Fitting an antibody to a DUF2158 domain

How can one binder satisfy a surface that mixes charged side chains, hydrophobic patches and exposed backbone? Burying a polar group costs it its water, so it needs a partner, while nonpolar groups need a close fit. That is the problem posed by this DUF2158 domain-containing protein from Burkholderiales. Every structure and outcome here is a computational prediction, and none comes from an assay.

The target sequence is: MKFEKLKPGMTVYSVGRHKMGNTTMSTVAVWPVRIVEVDSEQRRCMASWNCNKPRLFFERDVSGWREKEPMLVSSGLGRRLATREEQKAARAAVGVA

The starting antibody Fv is: VH: QVQLVQSGAEVKKPGSSVKVSCKASGGNFKDYTYSWVRQAPGQGLEWMGWIKADNGNTNYAQKFQGRVIITADESSNTAYMELNSLKSEDTAVYYCAKRRPIVYYLIGGPGSRLKIIWGQGTMVTVSS VL: DIVLTQTPLSLPVSLGDQASISCRSSQSLLESNGYNYLHWYLQKPGQSPKLLIYKASNRASGVPDRFSGSGSGTDFTLKISRVEAEDLGVYFCSQDDMFSPTTFGAGTKLELK

Binder residues carry H: or L: for the heavy or light chain, and target residues have no prefix. Numbering is sequential along each chain. Each mutant is compared with the parent, the best design so far.

Q: In the light chain, L:S32 rests against M10, while L:K55 and L:D97 form salt bridges with E69 and R34. What does L:S32D/L:K55V/L:D97I do?

A: The mutant is a poorer predicted binder, with no reliable placement on the target. Losing two charge pairs is a plausible cause, though the substitutions cannot be separated.

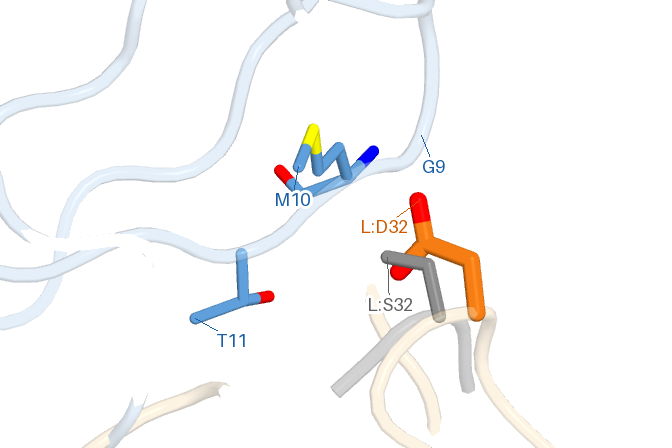
L:S32D near M10 and T11, overlaid on the parent's pose, with the old side chain gray, the new one orange and target residues blue. Here and below, any dashes link polar atoms that lie close in one sampled model; only those that persist from model to model count as bonds in the text.

Q: H:Y105, in CDR-H3, lies against M71, and L:Y35, in CDR-L1, contacts and hydrogen-bonds to E69. How does H:Y105R/L:Y35P fare?

A: The modelled interaction gets much weaker, and the pose becomes uncertain. Proline cannot supply tyrosine's hydrogen bond and may distort the loop, although arginine could also contribute.

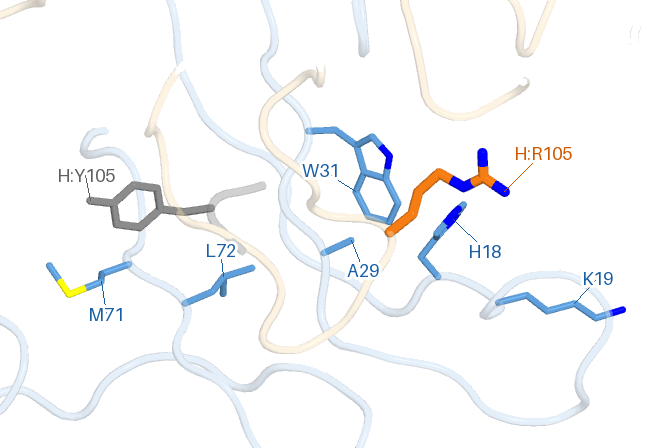
H:Y105R overlaid on the parent's pose, with target residues including M71 and L72.

Q: L:Y37 has no steady target contact, whereas L:F99, in CDR-L3, nestles against P32, V33, R34, S48 and C51. What follows from L:Y37L/L:F99Y?

A: It is disfavored by the calculation, which finds no dependable pose. The added hydroxyl may crowd a snug site, or leucine may support the loops less well.

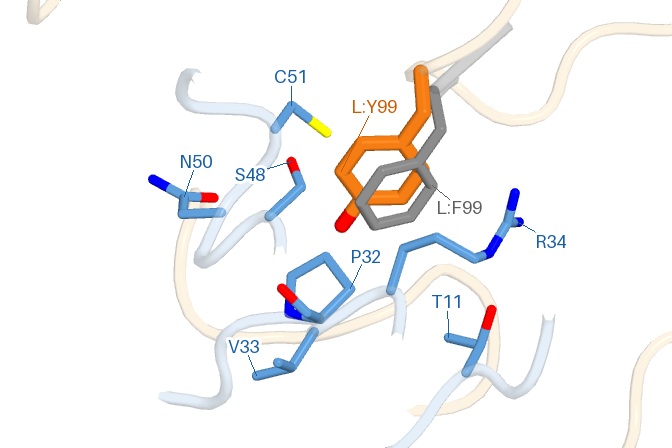
L:F99Y overlaid on the parent's pose near P32, V33, R34, S48 and C51.

Q: H:P101 grazes P32 and N50, H:Y105 touches M71, and L:S32 touches M10. What about H:P101I/H:Y105F/L:S32W?

A: This is expected to be a weaker binder, and its contacts cannot be trusted. Tryptophan may be too bulky for a serine's place, but no single cause is isolated.

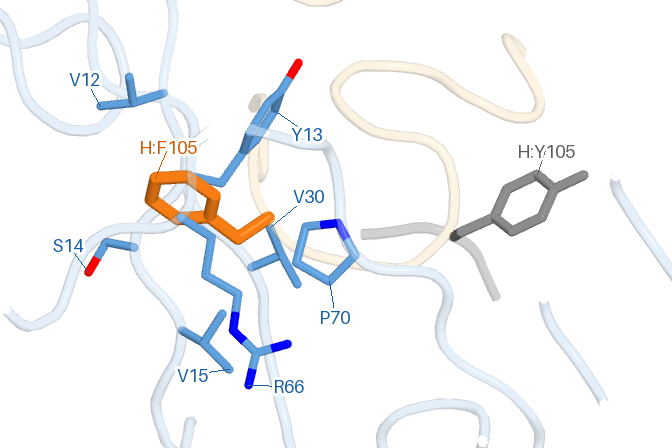
H:Y105F overlaid on the parent's pose near Y13, V30 and P70.

Q: H:N55, in CDR-H2, hydrogen-bonds to the target's N52. What happens with H:N55E alone?

A: The mutant is a better predicted binder and becomes the parent. Glutamate lies against N52 without that hydrogen bond. Meanwhile H:K52 gains side-on contact with N50, and H:N57 settles against N52 and bonds to the C51 backbone. The benefit probably comes from a better seating of the whole loop.

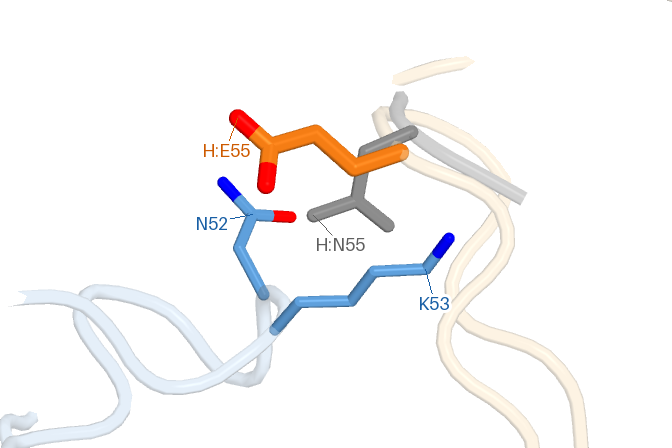
H:N55E beside the target's N52 and K53, with the old binder overlaid on the new pose.

Q: H:D31 hydrogen-bonds to H18, and L:E31 pairs with R34. H:I107 touches M71, V73, E86 and A90 and bonds backbone to backbone with L72. How does H:D31Y/H:I107L/L:E31T compare?

A: It is predicted to be very harmful, leaving no credible pose. Two acids with polar partners disappear, and leucine's different branching may fit the hydrophobic patch poorly. Any of these could matter.

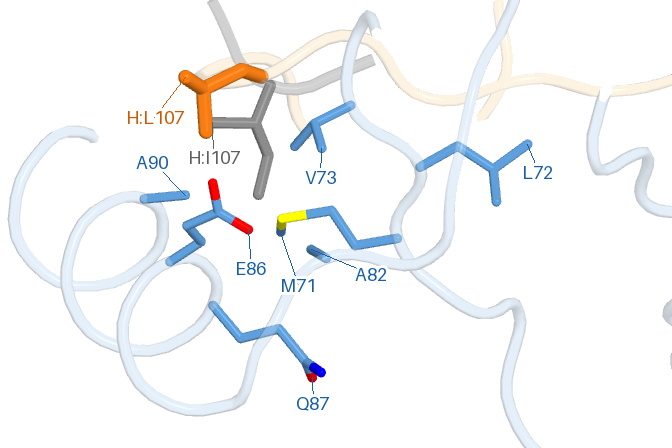
H:I107L among M71, L72, V73, E86 and A90.

Q: H:K52 leans on N50 and C51, and H:Y104 on L72. What does H:K52N/H:Y104H bring?

A: The modelled interaction gets stronger, and both substitutions are carried forward. H:N52 hydrogen-bonds to the backbone of N50 and C51 and to the target's N52, while histidine keeps the L72 contact. A short amide, able to donate and accept, seems well suited to this polar loop, though the pair shares the credit.

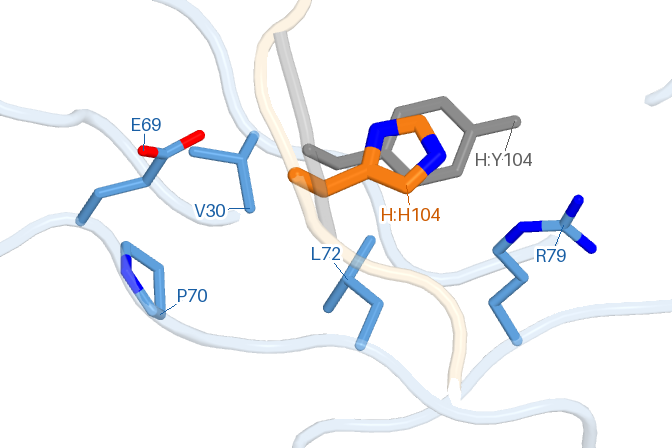
H:Y104H with V30, E69, L72 and R79.

Q: H:P101 now sits against P32 and C51, H:I102 touches V30, and L:S100 just brushes R34. What comes of H:P101N/H:I102Q/L:S100N?

A: The calculation favors this mutant, making it the new parent. H:Q102 hydrogen-bonds to H18 and lies against W31, while both asparagines make only glancing contact. Neighboring H:V103 gains contact with V30 and P32 and a backbone bond to V30. Glutamine's reach and polar tip may help seat CDR-H3, but its effect is not isolated.

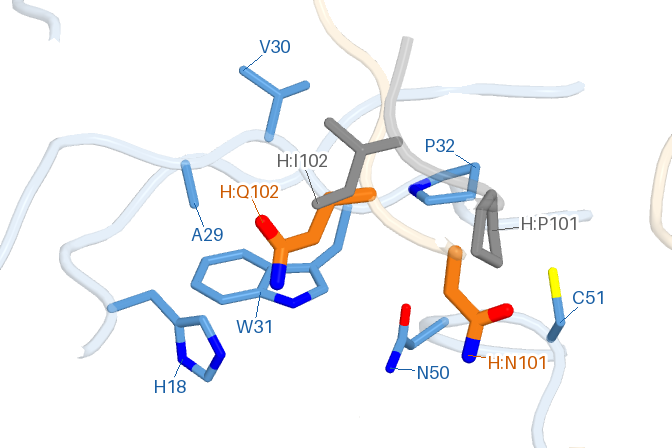
H:I102Q and H:P101N near H18, V30, W31 and P32.

Q: H:Y105 touches E69 and M71 and shares a backbone hydrogen bond with L72. H:G109 has no lasting contact. Does H:Y105N/H:G109D change anything?

A: It is predicted to be harmless but no improvement, so the parent stays. Asparagine keeps the same contacts, and aspartate finds no steady partner. The aromatic ring appears dispensable.

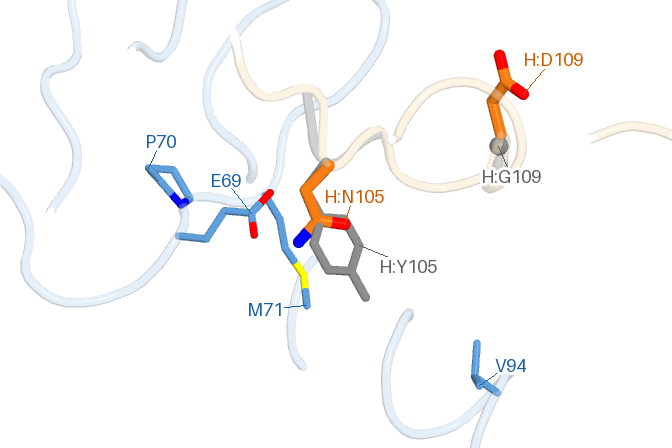
H:Y105N and H:G109D with E69, P70, M71 and V94.

Q: H:N28, in CDR-H1, skims H18, K19 and G21. What is the effect of H:N28D?

A: Predicted binding is essentially unchanged, and the parent is retained. Aspartate holds no steady contact, even with K19, suggesting that this position is too peripheral to matter much.

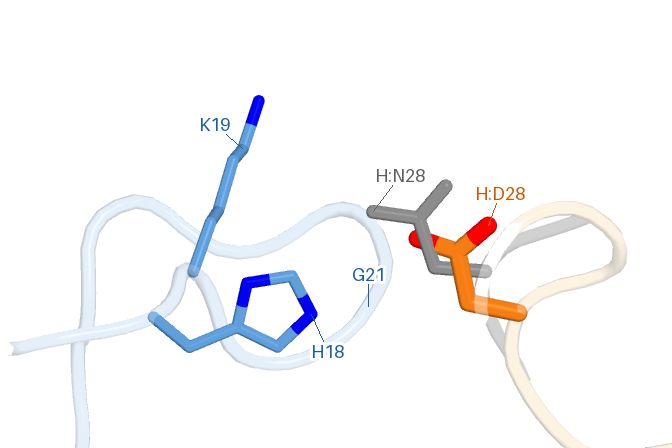
H:N28D near H18, K19 and G21.

Q: H:V103 fits among Y13, V30, P32 and E69 and bonds to the V30 backbone, while L:F99 covers P32 to R34, S48 and C51. How does H:V103I/L:F99S do?

A: This is a far poorer predicted binder, with no settled pose. Serine would leave the ring's space empty, and isoleucine may overfill valine's.

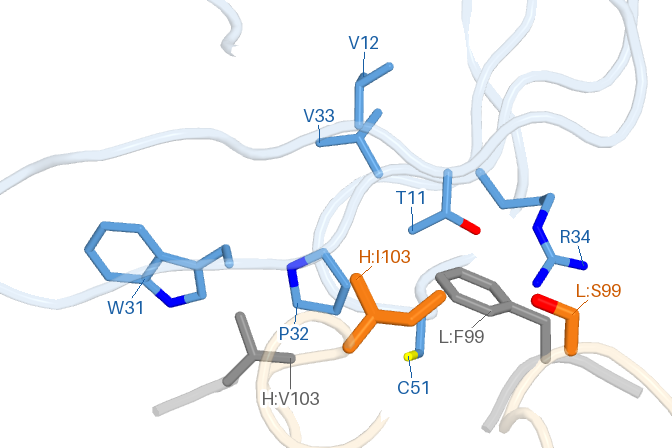
H:V103I and L:F99S overlaid on the parent's pose near W31, P32, R34 and C51.

Q: H:N52 hydrogen-bonds to the target's N50 to N52 loop, and L:Y35 to E69. What happens with H:N52I/L:Y35K?

A: The calculation strongly disfavors it and cannot place it with confidence. Isoleucine's side chain cannot hydrogen-bond, and lysine, despite complementing E69 in charge, may not replace a flat ring.

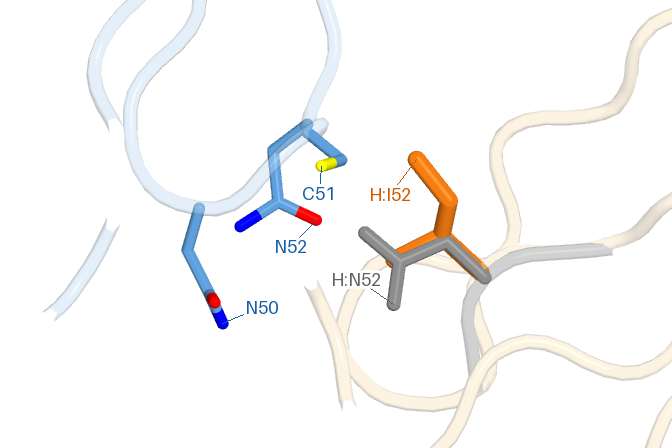
H:N52I overlaid on the parent's pose beside the target's N50, C51 and N52.

Q: H:E55 lies against N52, and L:F99 occupies the patch around P32. What about H:E55S/L:F99R?

A: A much weaker binder is expected, and the pose is unreliable. Arginine would bring positive charge close to R34, while serine may be too short to preserve the N52 contact.

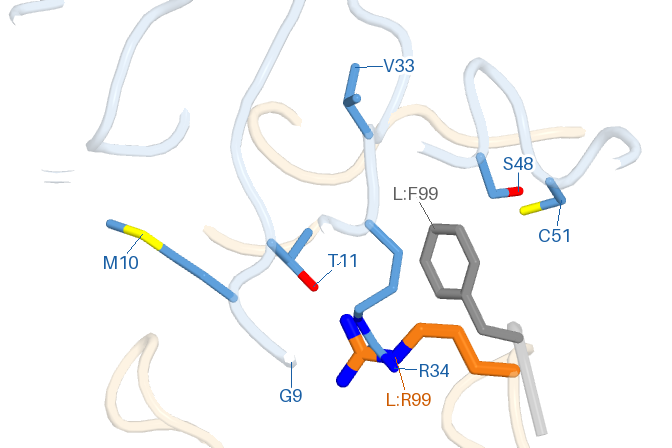
L:F99R overlaid on the parent's pose near V33, R34, S48 and C51.

Q: L:Y35 hydrogen-bonds to E69, and L:D97 forms a salt bridge with R34. How does L:Y35W/L:D97S turn out?

A: The modelled interaction gets far weaker, with no trustworthy pose. Serine gives up the charge pair, and tryptophan's larger ring presents its donor in a different place, so both are suspects.

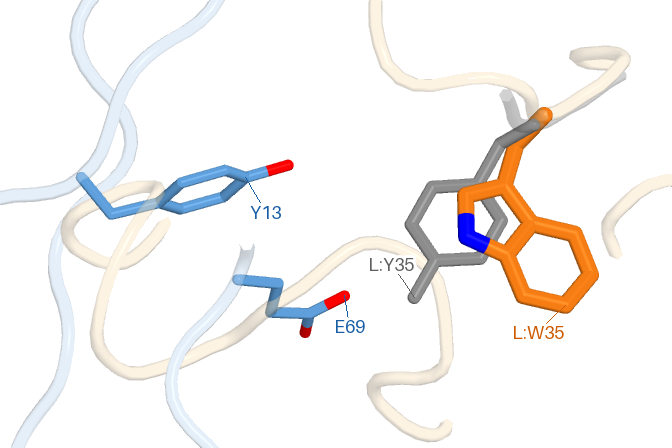
L:Y35W overlaid on the parent's pose near Y13 and E69.

Q: H:Y105 still contacts E69, M71 and the L72 backbone. What does H:Y105V do by itself?

A: It is predicted to be neutral and is not kept. Valine preserves those contacts and adds a backbone bond to P70, and H:H104 gains contact with V30. Backbone pairing seems to matter more here than the side chain, which suggests that the earlier H:Y105F mutant suffered from its other substitutions.

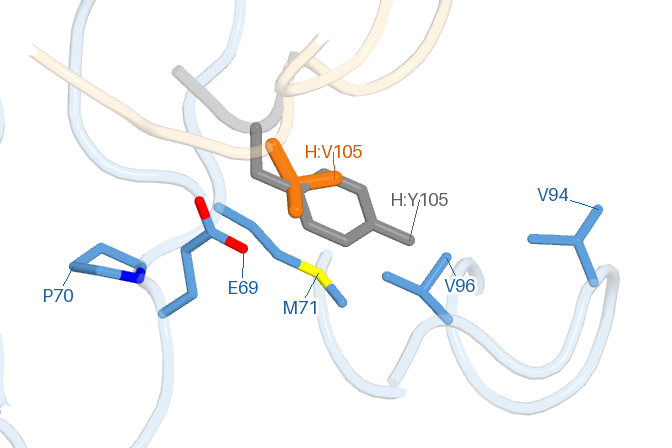
H:Y105V with E69, P70 and M71.

The best design carries H:K52N/H:N55E/H:P101N/H:I102Q/H:Y104H/L:S100N. It is a far better predicted binder than the start, with a confidently modelled interface.

Its sequence is: VH: QVQLVQSGAEVKKPGSSVKVSCKASGGNFKDYTYSWVRQAPGQGLEWMGWINADEGNTNYAQKFQGRVIITADESSNTAYMELNSLKSEDTAVYYCAKRRNQVHYLIGGPGSRLKIIWGQGTMVTVSS VL: DIVLTQTPLSLPVSLGDQASISCRSSQSLLESNGYNYLHWYLQKPGQSPKLLIYKASNRASGVPDRFSGSGSGTDFTLKISRVEAEDLGVYFCSQDDMFNPTTFGAGTKLELK

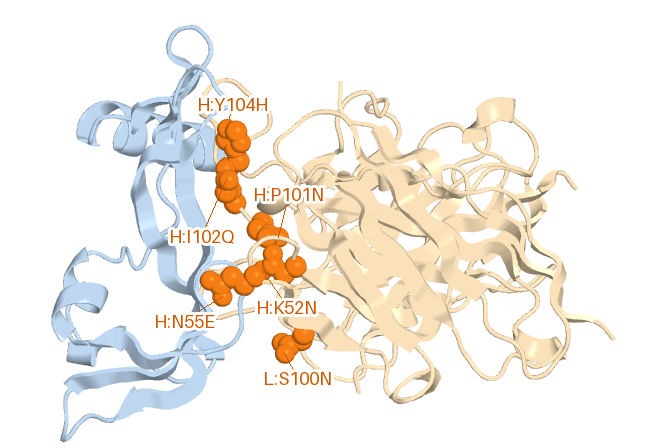
The final complex, with the target pale blue, the binder pale orange and side chains that differ from the start as orange spheres.

What does this target want? The predictions favor polar CDR-H2 side chains around the target's N50 to N52 loop, with asparagine at H:52 and glutamate at H:55, the only substitution shown to help on its own. In CDR-H3, they favor backbone pairing with V30 and L72, glutamine at H:102 reaching H18, and compact hydrophobic side chains at H:103 and H:107. H:H104 hydrogen-bonds to R79 in the final model, while H:105 and H:28 tolerate some change.

In the light chain, the predictions favor phenylalanine at L:99 against the P32 patch, tyrosine at L:35 for E69, and acids at L:31 and L:97 for R34. Every mutant that replaced one of these is a poorer predicted binder, though always with other substitutions present. The cautious reading is to avoid removing those charge pairs, resizing those rings, or putting a nonpolar side chain at H:52.